# Tuning an antibody against a helix-turn-helix regulator

The starting design is an antibody Fv that sits across helices and adjoining loops of its target, a helix-turn-helix transcriptional regulator from Hyphomicrobiales (possibly one domain of it). All complexes here are modelled, and all binding outcomes are predicted rather than measured.

Target: MGKFKTSRGPEKIANLSLRERECLLWVARGKSSWGIGVILGISENTVNFHIKNVMRKLEVTSRTVAAMKAVEFGIIEL

Starting design: VH: QVQLVQSGAEVKKPGSSVKVSCKASGGTFRLSIISWVRQAPGQGLEWMGGINIEYGTVNYAQKFQGRVTITADESTSTAYMELSSLRSEDTAVYYCARHGRKKIGEFSRFIAALGIWGQGTTVTVSS VL: QSALTQPASVSASPGQSITISCTGTSSDSERFNFLSWYQQHPGKAPKLLIFDVSKRPSGVSHRFSGSKSGNTASLTISGLQAEDEADYYCSSVDRSQRIVFGTGTKVTVL

Co-folded model of the target and the binder:
């Protein structure tokens, strides 16, 4: 599994908030939005809001692809 | 190290309110999730609600919605549970408890389990 | 509301093993990933024994183990001792992210 601390990543990936990165970590670990809500102590709706923002920022239509990109670019680690 | 110390026993009349305090020491209060659990004499454990202090959000058990208010004061590291319109069936021991927490890299996760409990506060509601 | 059903009581002699079941009314296996067990002696606050199905906090005896299968979680106490005489509760999270406790089991050491 690669750790990428490059000076050249998509600017939108570099702009993910802490909460967005937290949600994305658990998406990458296979958790549902409900499960992420339990893990972070926030509502499922709040989790969905963060994931929708991430998908918009990364210009993807899948939360799985969003998580894979974040791992690839070193924004989260498994 | 982390301890939760609750306010003392109370005797209340039906129709009144009670406010129980839960003071935390030995940890980072702002990053805590605190739950309130009660136990009537001879009965099981009943979750009343909880507060995520960092986010300032509360979640209440449906049974208590409208009668319970859970708050926190960061300056004193104290959580509160207030139960209104008391009835005799509200006679119980009231516990505060803190959810476990585990670090994962730069992030942390909460554990649904309640790892640290206060000593309990007995509330007796009698005519 | 989701209920977690436990047997009302279980008894055995010292040295034996017992298993306490905790059964949900819905088959949402994901919520059982957050299942925990508590021990409570008379007059005392509950003590966490098991979290996340099978994990023991530091200081909890290896005689306590947890597992799940489908809609049922189990707590096993091996090598039963007198101090294990207590009430035991399972707990999990419902679909609205609210904590739910099981009905409780009194363990008697004969």
């Amino acid at each position: 599994m690669g750790k990428f601390k490059t000076s050249r990543g998509p600017e939108k990936i570099a702009n993910l908030s802490l909460r967005e990165r937290e949600c994305l970590l658990w998406v990458a670990r296979g958790k549902s939005s409900w499960g992420i809500g339990v893990i972070l102590g926030i509502s499922e709706n709040t989790v969905n809001f963060h994931i929708k923002n991430v998908m918009r920022k990364l210009e993807v239509t899948s939360r799985t692809v969003a998580a894979m990109k974040a791992v690839e670019f070193g924004i989260i680690e498994l | 190290q982390v301890q939760l110390v609750q306010s003392g026993a109370e005797v209340k009349k039906p129709g009144s309110s009670v406010k129980v305090s839960c003071k935390a020491s030995g940890g980072t209060f702002r990053l805590s999730i605190i739950s309130w659990v009660r136990q009537a004499p001879g009965q099981g454990l009943e979750w009343m609600g909880g507060i995520n202090i960092e986010y300032g959000t509360v979640n209440y058990a449906q049974k208590f919605q409208g009668r319970v208010t859970i708050t926190a004061d960061e300056s004193t590291s104290t959580a509160y549970m207030e139960l209104s319109s008391l009835r005799s069936e509200d006679t119980a021991v009231y516990y505060c408890a803190r959810h476990g927490r585990k670090k994962i890299g730069e992030f942390s996760r909460f554990i649904a389990a309640l790892g640290i409990w206060g000593q309990g506060t007995t509330v007796t509601v009698s005519s | 509301q989701s209920a977690l059903t436990q047997p009302a009581s279980v008894s055995a002699s010292p040295g034996q093993s017992i298993t306490i079941s905790c059964t949900g009314t819905s088959s949402d296996s994901e919520r059982f990933n957050f299942l925990s067990w508590y021990q409570q002696h008379p007059g005392k606050a509950p003590k966490l024994l098991i979290f996340d199905v099978s994990k023991r906090p530091s200081g909890v005896s290896h005689r306590f183990s947890g597992s799940k299968s489908g809609n049922t979680a189990s707590l096993t106490i091996s090598g039963l001792q007198a101090e294990d005489e207590a009430d035991y509760y399972c707990s999990s999270v419902d679909r609205s992210q609210r904590i739910v406790f099981g009905t409780g089991t009194k363990v008697t050491v004969l």

H: and L: mark the antibody's heavy and light chains, and residues without a prefix belong to the target. Numbering runs sequentially along each chain.

CDR-H3 lies against a helical face running from L18 to W26 and also reaches I39 and L40. CDR-H2 meets R19 and the loop at G41 and I42. CDR-L1 and CDR-L3 gather around W34 and V38. Each candidate is compared with the reference, the best design so far.

## 1. H:F110->V and L:D94->N

H:F110 in CDR-H3 rests on L40 and shares a backbone hydrogen bond with I39. In CDR-L3, the backbone of L:D94 bonds to W34. Is this candidate a predicted improvement or a regression?

Result: Neither; it performs on par, and the reference stays. Both hydrogen bonds survive, and valine touches I39 and L40. Bonds made by the backbone can plausibly tolerate such side-chain changes.

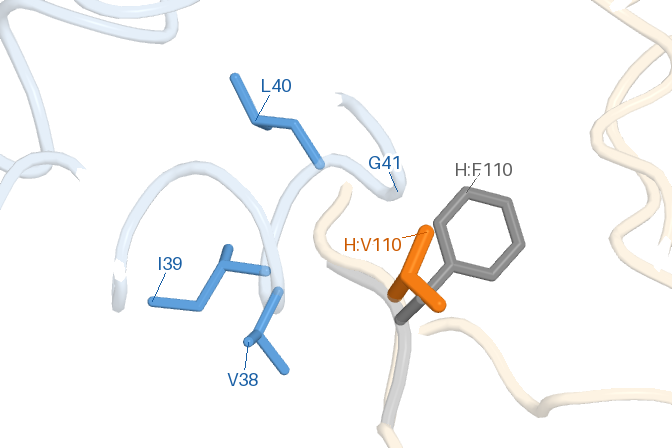
H:F110->V beside I39 and L40, with the old side chain gray, the new one orange and target residues blue. Here and below, any dashes link polar atoms that lie close in one sampled model; the text goes by what most predictions agree on, which may be fewer bonds.

## 2. L:F34->A

L:F34 in CDR-L1 lies against W34, V38 and I39. Is the alanine candidate expected to be a stronger binder?

Result: No, it is predicted to be far weaker, and no reliable pose emerges. A methyl group probably cannot cover the hydrophobic patch that the ring spans.

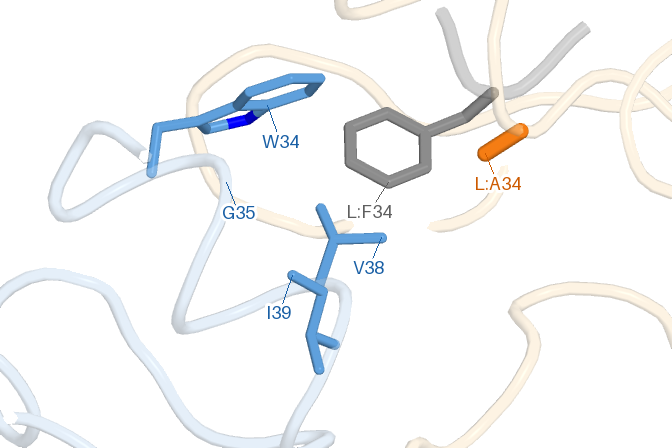
L:F34->A beside W34, V38 and I39.

## 3. H:Y55->W and L:Q97->L

H:Y55 in CDR-H2 hydrogen-bonds to R19 and touches I42. L:Q97 in CDR-L3 bonds to the backbone of W34, I42 and E44. In which direction does the pair push predicted binding?

Result: Sharply downward, with the antibody's placement uncertain. Leucine cannot make glutamine's side-chain bonds, but its branched shape or tryptophan's bulk could equally be responsible.

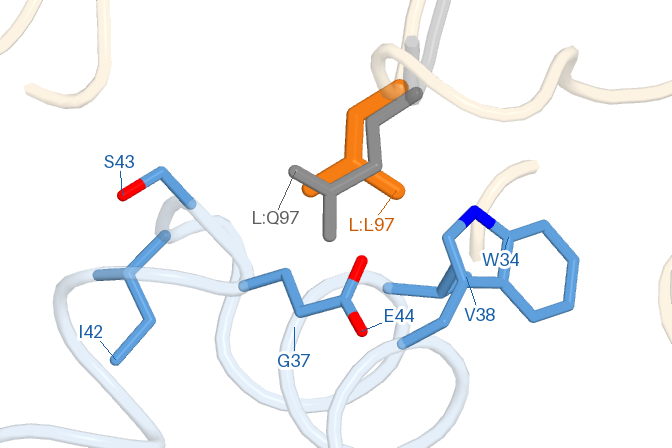
L:Q97->L near W34, I42 and E44.

## 4. H:N52->W

H:N52 in CDR-H2 hydrogen-bonds to the backbone of G41. True or false: tryptophan would boost predicted affinity.

Result: False; predicted affinity goes down. Tryptophan still bonds to G41 and also presses against it, so the contacts do not explain the loss. A large ring may be awkward beside this loop.

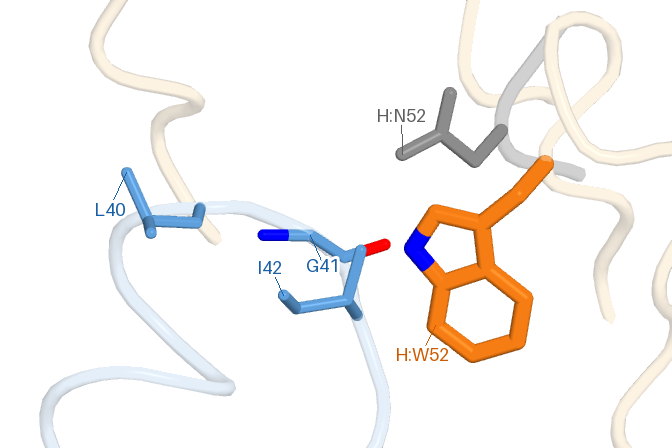
H:N52->W beside L40, G41 and I42.

## 5. H:I33->T, H:I104->L and L:E30->Q

H:I33 in CDR-H1 touches G41, and H:I104 in CDR-H3 touches W26. L:E30 in CDR-L1 hydrogen-bonds to S32 and leans on W34. Is the prediction an improvement or a regression?

Result: A regression. Leucine and glutamine keep the old contacts, but threonine loses G41. Elsewhere, L:Q97 gains V38 and L:D94 loses its bond to W34. Either loss may contribute, though no substitution can be singled out.

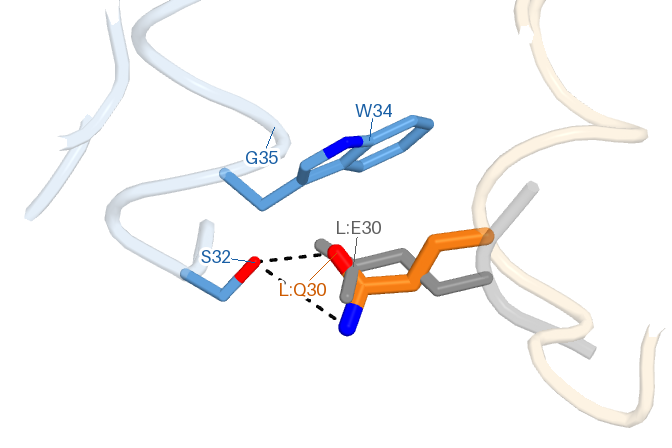
L:E30->Q beside S32 and W34.

## 6. H:I33->M, H:N52->D and H:R109->M

H:I33 and H:N52 both meet G41, while H:R109 in CDR-H3 lies against W26 and I39. Is this candidate modelled as a stronger binder?

Result: No, it is predicted to be much weaker and has no dependable pose. One possible cause is that aspartate lacks asparagine's hydrogen-bond donor and brings a negative charge near the G41 backbone.

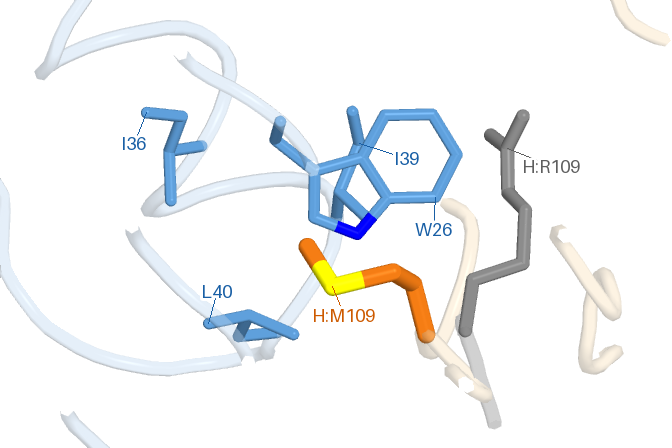
H:R109->M near W26 and I39, overlaid on the reference pose.

## 7. H:S108->Y and L:R31->L

H:S108 in CDR-H3 only grazes L40, and L:R31 in CDR-L1 rests on W34. Which way do these substitutions move computed binding?

Result: Nowhere; it stays about level, and neither is kept. Tyrosine merely brushes E22 and L40, so it seems to add little interface. Leucine maintains the W34 contact, which apparently needs no positive charge.

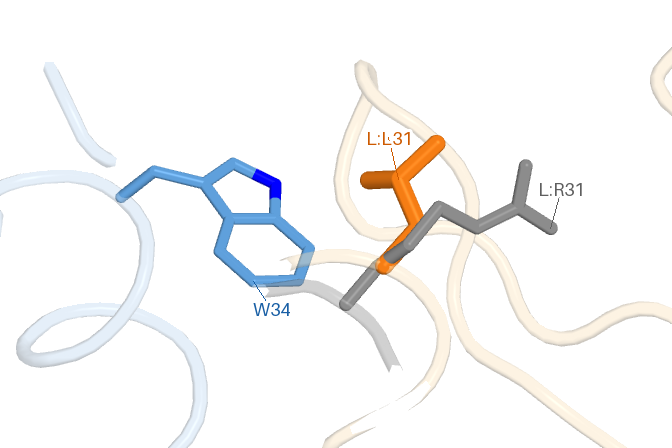
L:R31->L beside W34.

## 8. L:E30->T and L:R95->K

L:E30 engages S32 and W34. L:R95 in CDR-L3 lies against W34 and also makes a backbone hydrogen bond to it. True or false: this pair would raise modelled affinity.

Result: False; modelled affinity falls. Threonine makes no lasting contact, probably because it is too short, and lysine keeps the backbone bond but loses the packing. The hold around W34 appears to loosen.

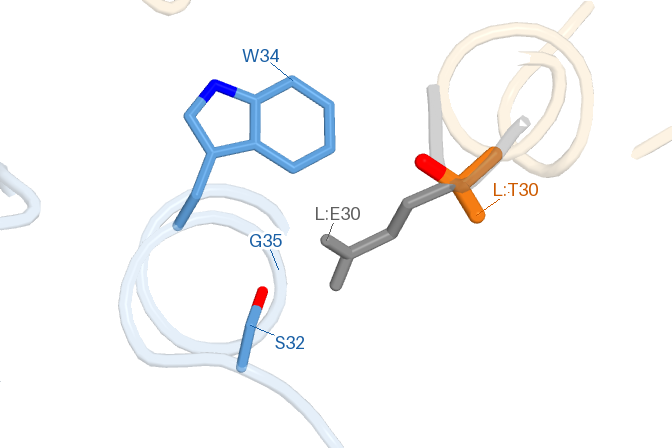
L:E30->T near S32 and W34.

## 9. H:G115->D and L:R31->T

H:G115 in CDR-H3 has no steady contact with the target, while L:R31 touches W34. In predicted binding, is this an improvement or a regression?

Result: An improvement, and the candidate becomes the reference. Threonine still touches W34, aspartate makes no steady contact, and L:Q97 loses its bond to E44. These contacts do not explain the gain; replacing a flexible glycine might steady CDR-H3.

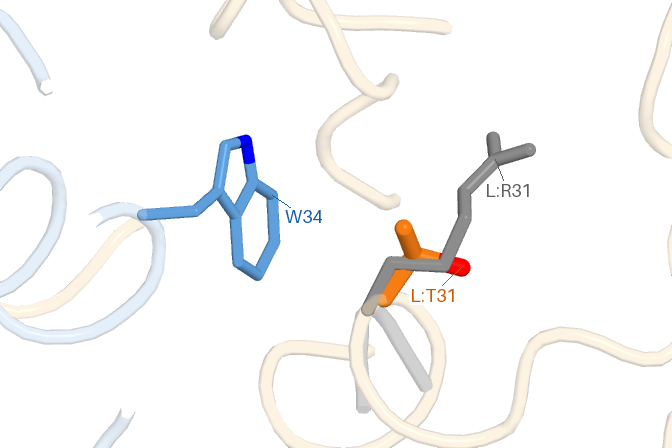
L:R31->T beside W34.

## 10. H:R109->Y

H:R109 lies against W26 and I39 without forming a salt bridge to the target. Is the tyrosine candidate predicted to bind more strongly?

Result: Yes, it is predicted to be stronger and becomes the reference. Tyrosine keeps both contacts, and neighbouring H:F110 gains packing against I39. An aromatic ring likely suits these hydrophobic partners better than a flexible, charged chain.

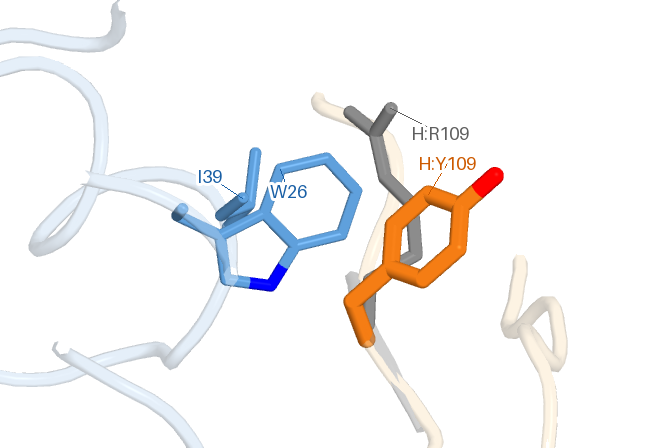
H:R109->Y beside W26 and I39.

## 11. H:N52->V, L:V93->I and L:D94->Y

H:N52 bonds to G41. In CDR-L3, L:V93 touches W34 and V38, while L:D94 now only skims W34. In which direction does this trio push predicted binding?

Result: Steeply downward, with no trustworthy pose. Valine's side chain cannot bond to G41, and the two larger light-chain residues may crowd W34. Their effects cannot be separated.

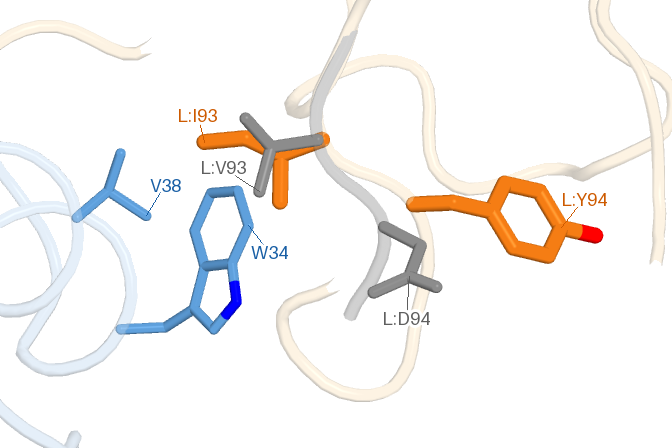
L:V93->I and L:D94->Y near W34 and V38, overlaid on the reference pose.

## 12. H:I104->E and H:F107->R

In CDR-H3, H:I104 now touches W26 and R29, and H:F107 spreads over L18, R21, E22 and L25. True or false: these charged replacements would boost predicted affinity.

Result: False; predicted affinity drops. Glutamate forms a salt bridge with R29, but arginine finds no steady partner. H:E106 also loses its salt bridge to R21, and L:V93 loses V38. The new charge pair probably cannot repay the lost packing along the helix.

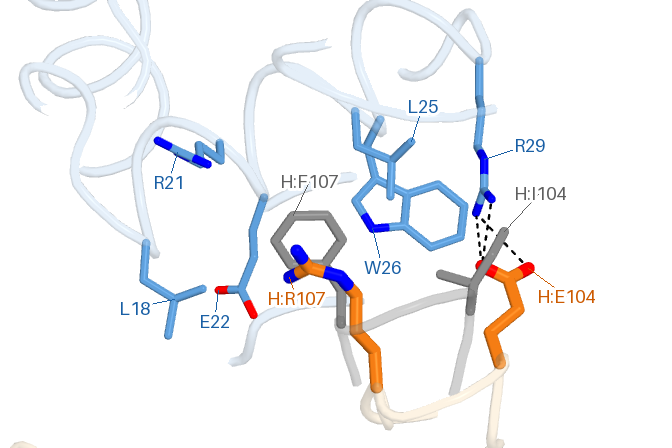
H:F107->R and H:I104->E near L18, R21, E22, L25, W26 and R29.

## 13. H:Y55->I, H:H99->D and L:Q97->M

H:Y55 bonds to R19 and touches I42, while H:H99 in CDR-H3 has no steady target contact. L:Q97 now bonds to the W34 backbone and touches W34 and V38. Is the computed outcome an improvement or a regression?

Result: An improvement, and all three enter the reference. Methionine lies against W34, G37, V38 and S43, isoleucine grazes G41 and I42, and aspartate makes no steady contact. Methionine's broader packing may outweigh the lost hydrogen bonds, but the credit belongs to the set.

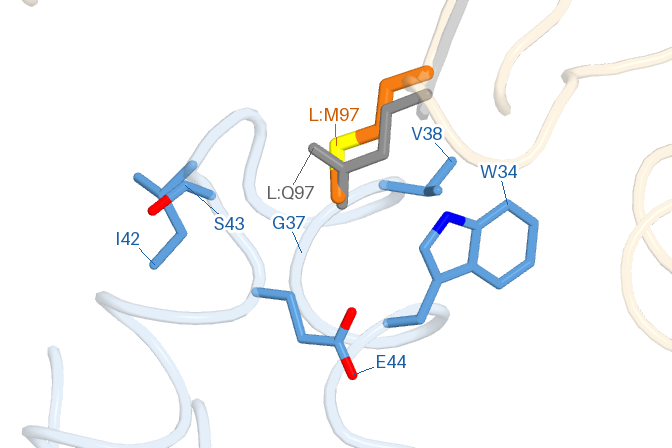
L:Q97->M among W34, G37, V38 and S43.

## 14. L:R95->K and L:M97->R

L:R95 holds W34 through packing and a backbone bond, and L:M97 touches W34, G37, V38 and S43. Is this candidate expected to be a stronger binder?

Result: No, it is predicted to bind about as well, so the reference stays. Lysine keeps both W34 interactions this time. Arginine touches V38 and I42 and bonds to the I42 backbone, perhaps making up for the packing it gives away.

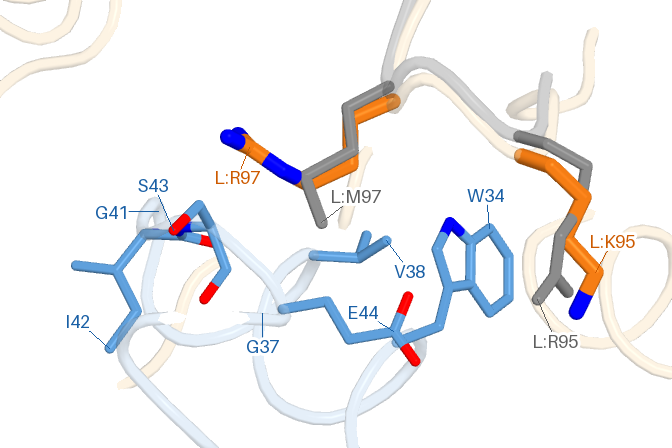
L:M97->R and L:R95->K near W34, V38 and I42.

## 15. H:F110->L and L:F34->W

H:F110 bonds to the I39 backbone and now touches I39, L40 and G41. L:F34 covers W34, G35, V38 and I39. Which way does the pair move modelled binding?

Result: Downward. Tryptophan keeps the same partners. Leucine retains its I39 interactions but loses L40 and G41, and L:M97 loses S43. Thinner packing or the larger ring could be responsible; valine's earlier tolerance at H:110 argues against blaming smaller size alone.

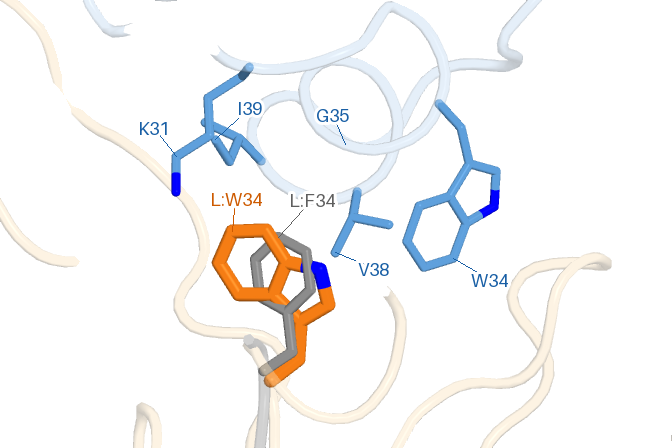
L:F34->W beside W34, G35, V38 and I39.

## 16. L:F34->D and L:V93->M

L:F34 covers the patch from W34 to I39, where L:V93 now only brushes W34 and V38. True or false: these substitutions would raise computed affinity.

Result: False; computed affinity falls a long way, and the pose is uncertain. Putting a charge on a hydrophobic patch is probably costly, and removing this ring already hurts in candidate 2. Methionine's share is unknown.

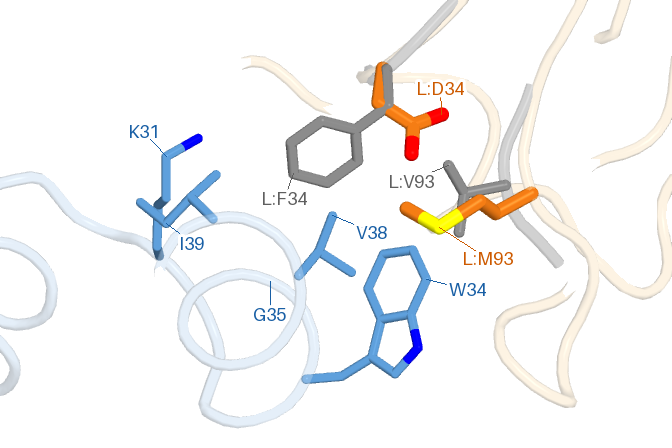
L:F34->D and L:V93->M near W34, V38 and I39, overlaid on the reference pose.

## 17. H:N52->L and H:I55->W

H:N52 bonds to the G41 backbone, and H:I55 lightly touches G41 and I42. Is this CDR-H2 pair a predicted improvement or a regression?

Result: A large regression. Leucine loses the hydrogen bond and only grazes G41, while tryptophan just reaches R19. CDR-H2 seems to lose its hold on the target loop.

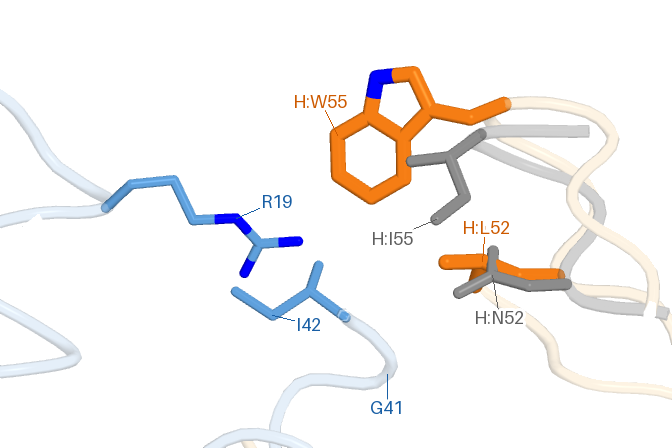
H:N52->L and H:I55->W near R19, G41 and I42.

## 18. H:F110->G and L:F34->L

Both phenylalanines touch I39, with H:F110 extending to L40 and G41, and L:F34 to W34, G35 and V38. Is this candidate modelled as a stronger binder?

Result: No, it is predicted to be far weaker and cannot be placed reliably. Losing both rings likely strips packing from around I39, and glycine may also loosen CDR-H3.

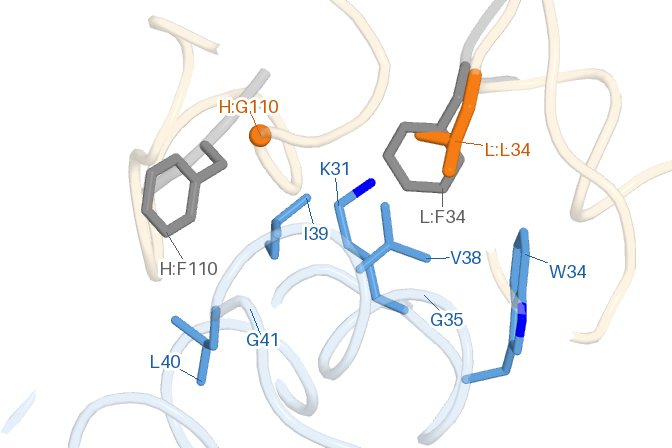
L:F34->L and H:F110->G near W34, V38, I39 and L40, overlaid on the reference pose.

## The final design and what the target asks for

Candidate 13 is the best overall. It carries H:G115->D, L:R31->T, H:R109->Y, H:Y55->I, H:H99->D and L:Q97->M, and is predicted to bind far better than the start, with a confidently modelled interface.

Final design: VH: QVQLVQSGAEVKKPGSSVKVSCKASGGTFRLSIISWVRQAPGQGLEWMGGINIEIGTVNYAQKFQGRVTITADESTSTAYMELSSLRSEDTAVYYCARDGRKKIGEFSYFIAALDIWGQGTTVTVSS VL: QSALTQPASVSASPGQSITISCTGTSSDSETFNFLSWYQQHPGKAPKLLIFDVSKRPSGVSHRFSGSKSGNTASLTISGLQAEDEADYYCSSVDRSMRIVFGTGTKVTVL

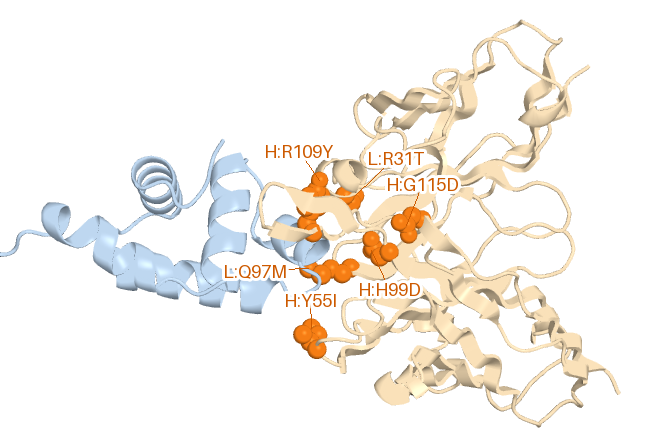
The final complex, with the target pale blue, the binder pale orange and side chains that differ from the start as orange spheres.

The predictions favor hydrophobic cover on the target's helices: phenylalanine at L:34 over W34, V38 and I39, and tyrosine at H:109 against W26 and I39. Single substitutions support both. Evidence from combined changes also favors keeping H:F107 and H:I104 along the helix from L18 to R29. H:110 suits a hydrophobic residue that reaches L40 and keeps the backbone bond to I39.

Among polar contacts, the predictions favor compact H:N52 bonding to G41, and L:E30 reaching S32. There is more freedom elsewhere around W34. L:31 can be uncharged, L:95 keeps its backbone bond as arginine or lysine, and L:97 accommodates long, flexible methionine or arginine. The aspartates at H:99 and H:115 accompany gains, but their own contributions are unknown.

The changes to avoid are small or charged residues at L:34, a charge in place of H:F107, and bulky or nonpolar replacements for H:N52. Tryptophan at H:55 is also suspect, since both candidates carrying it are predicted to bind far worse.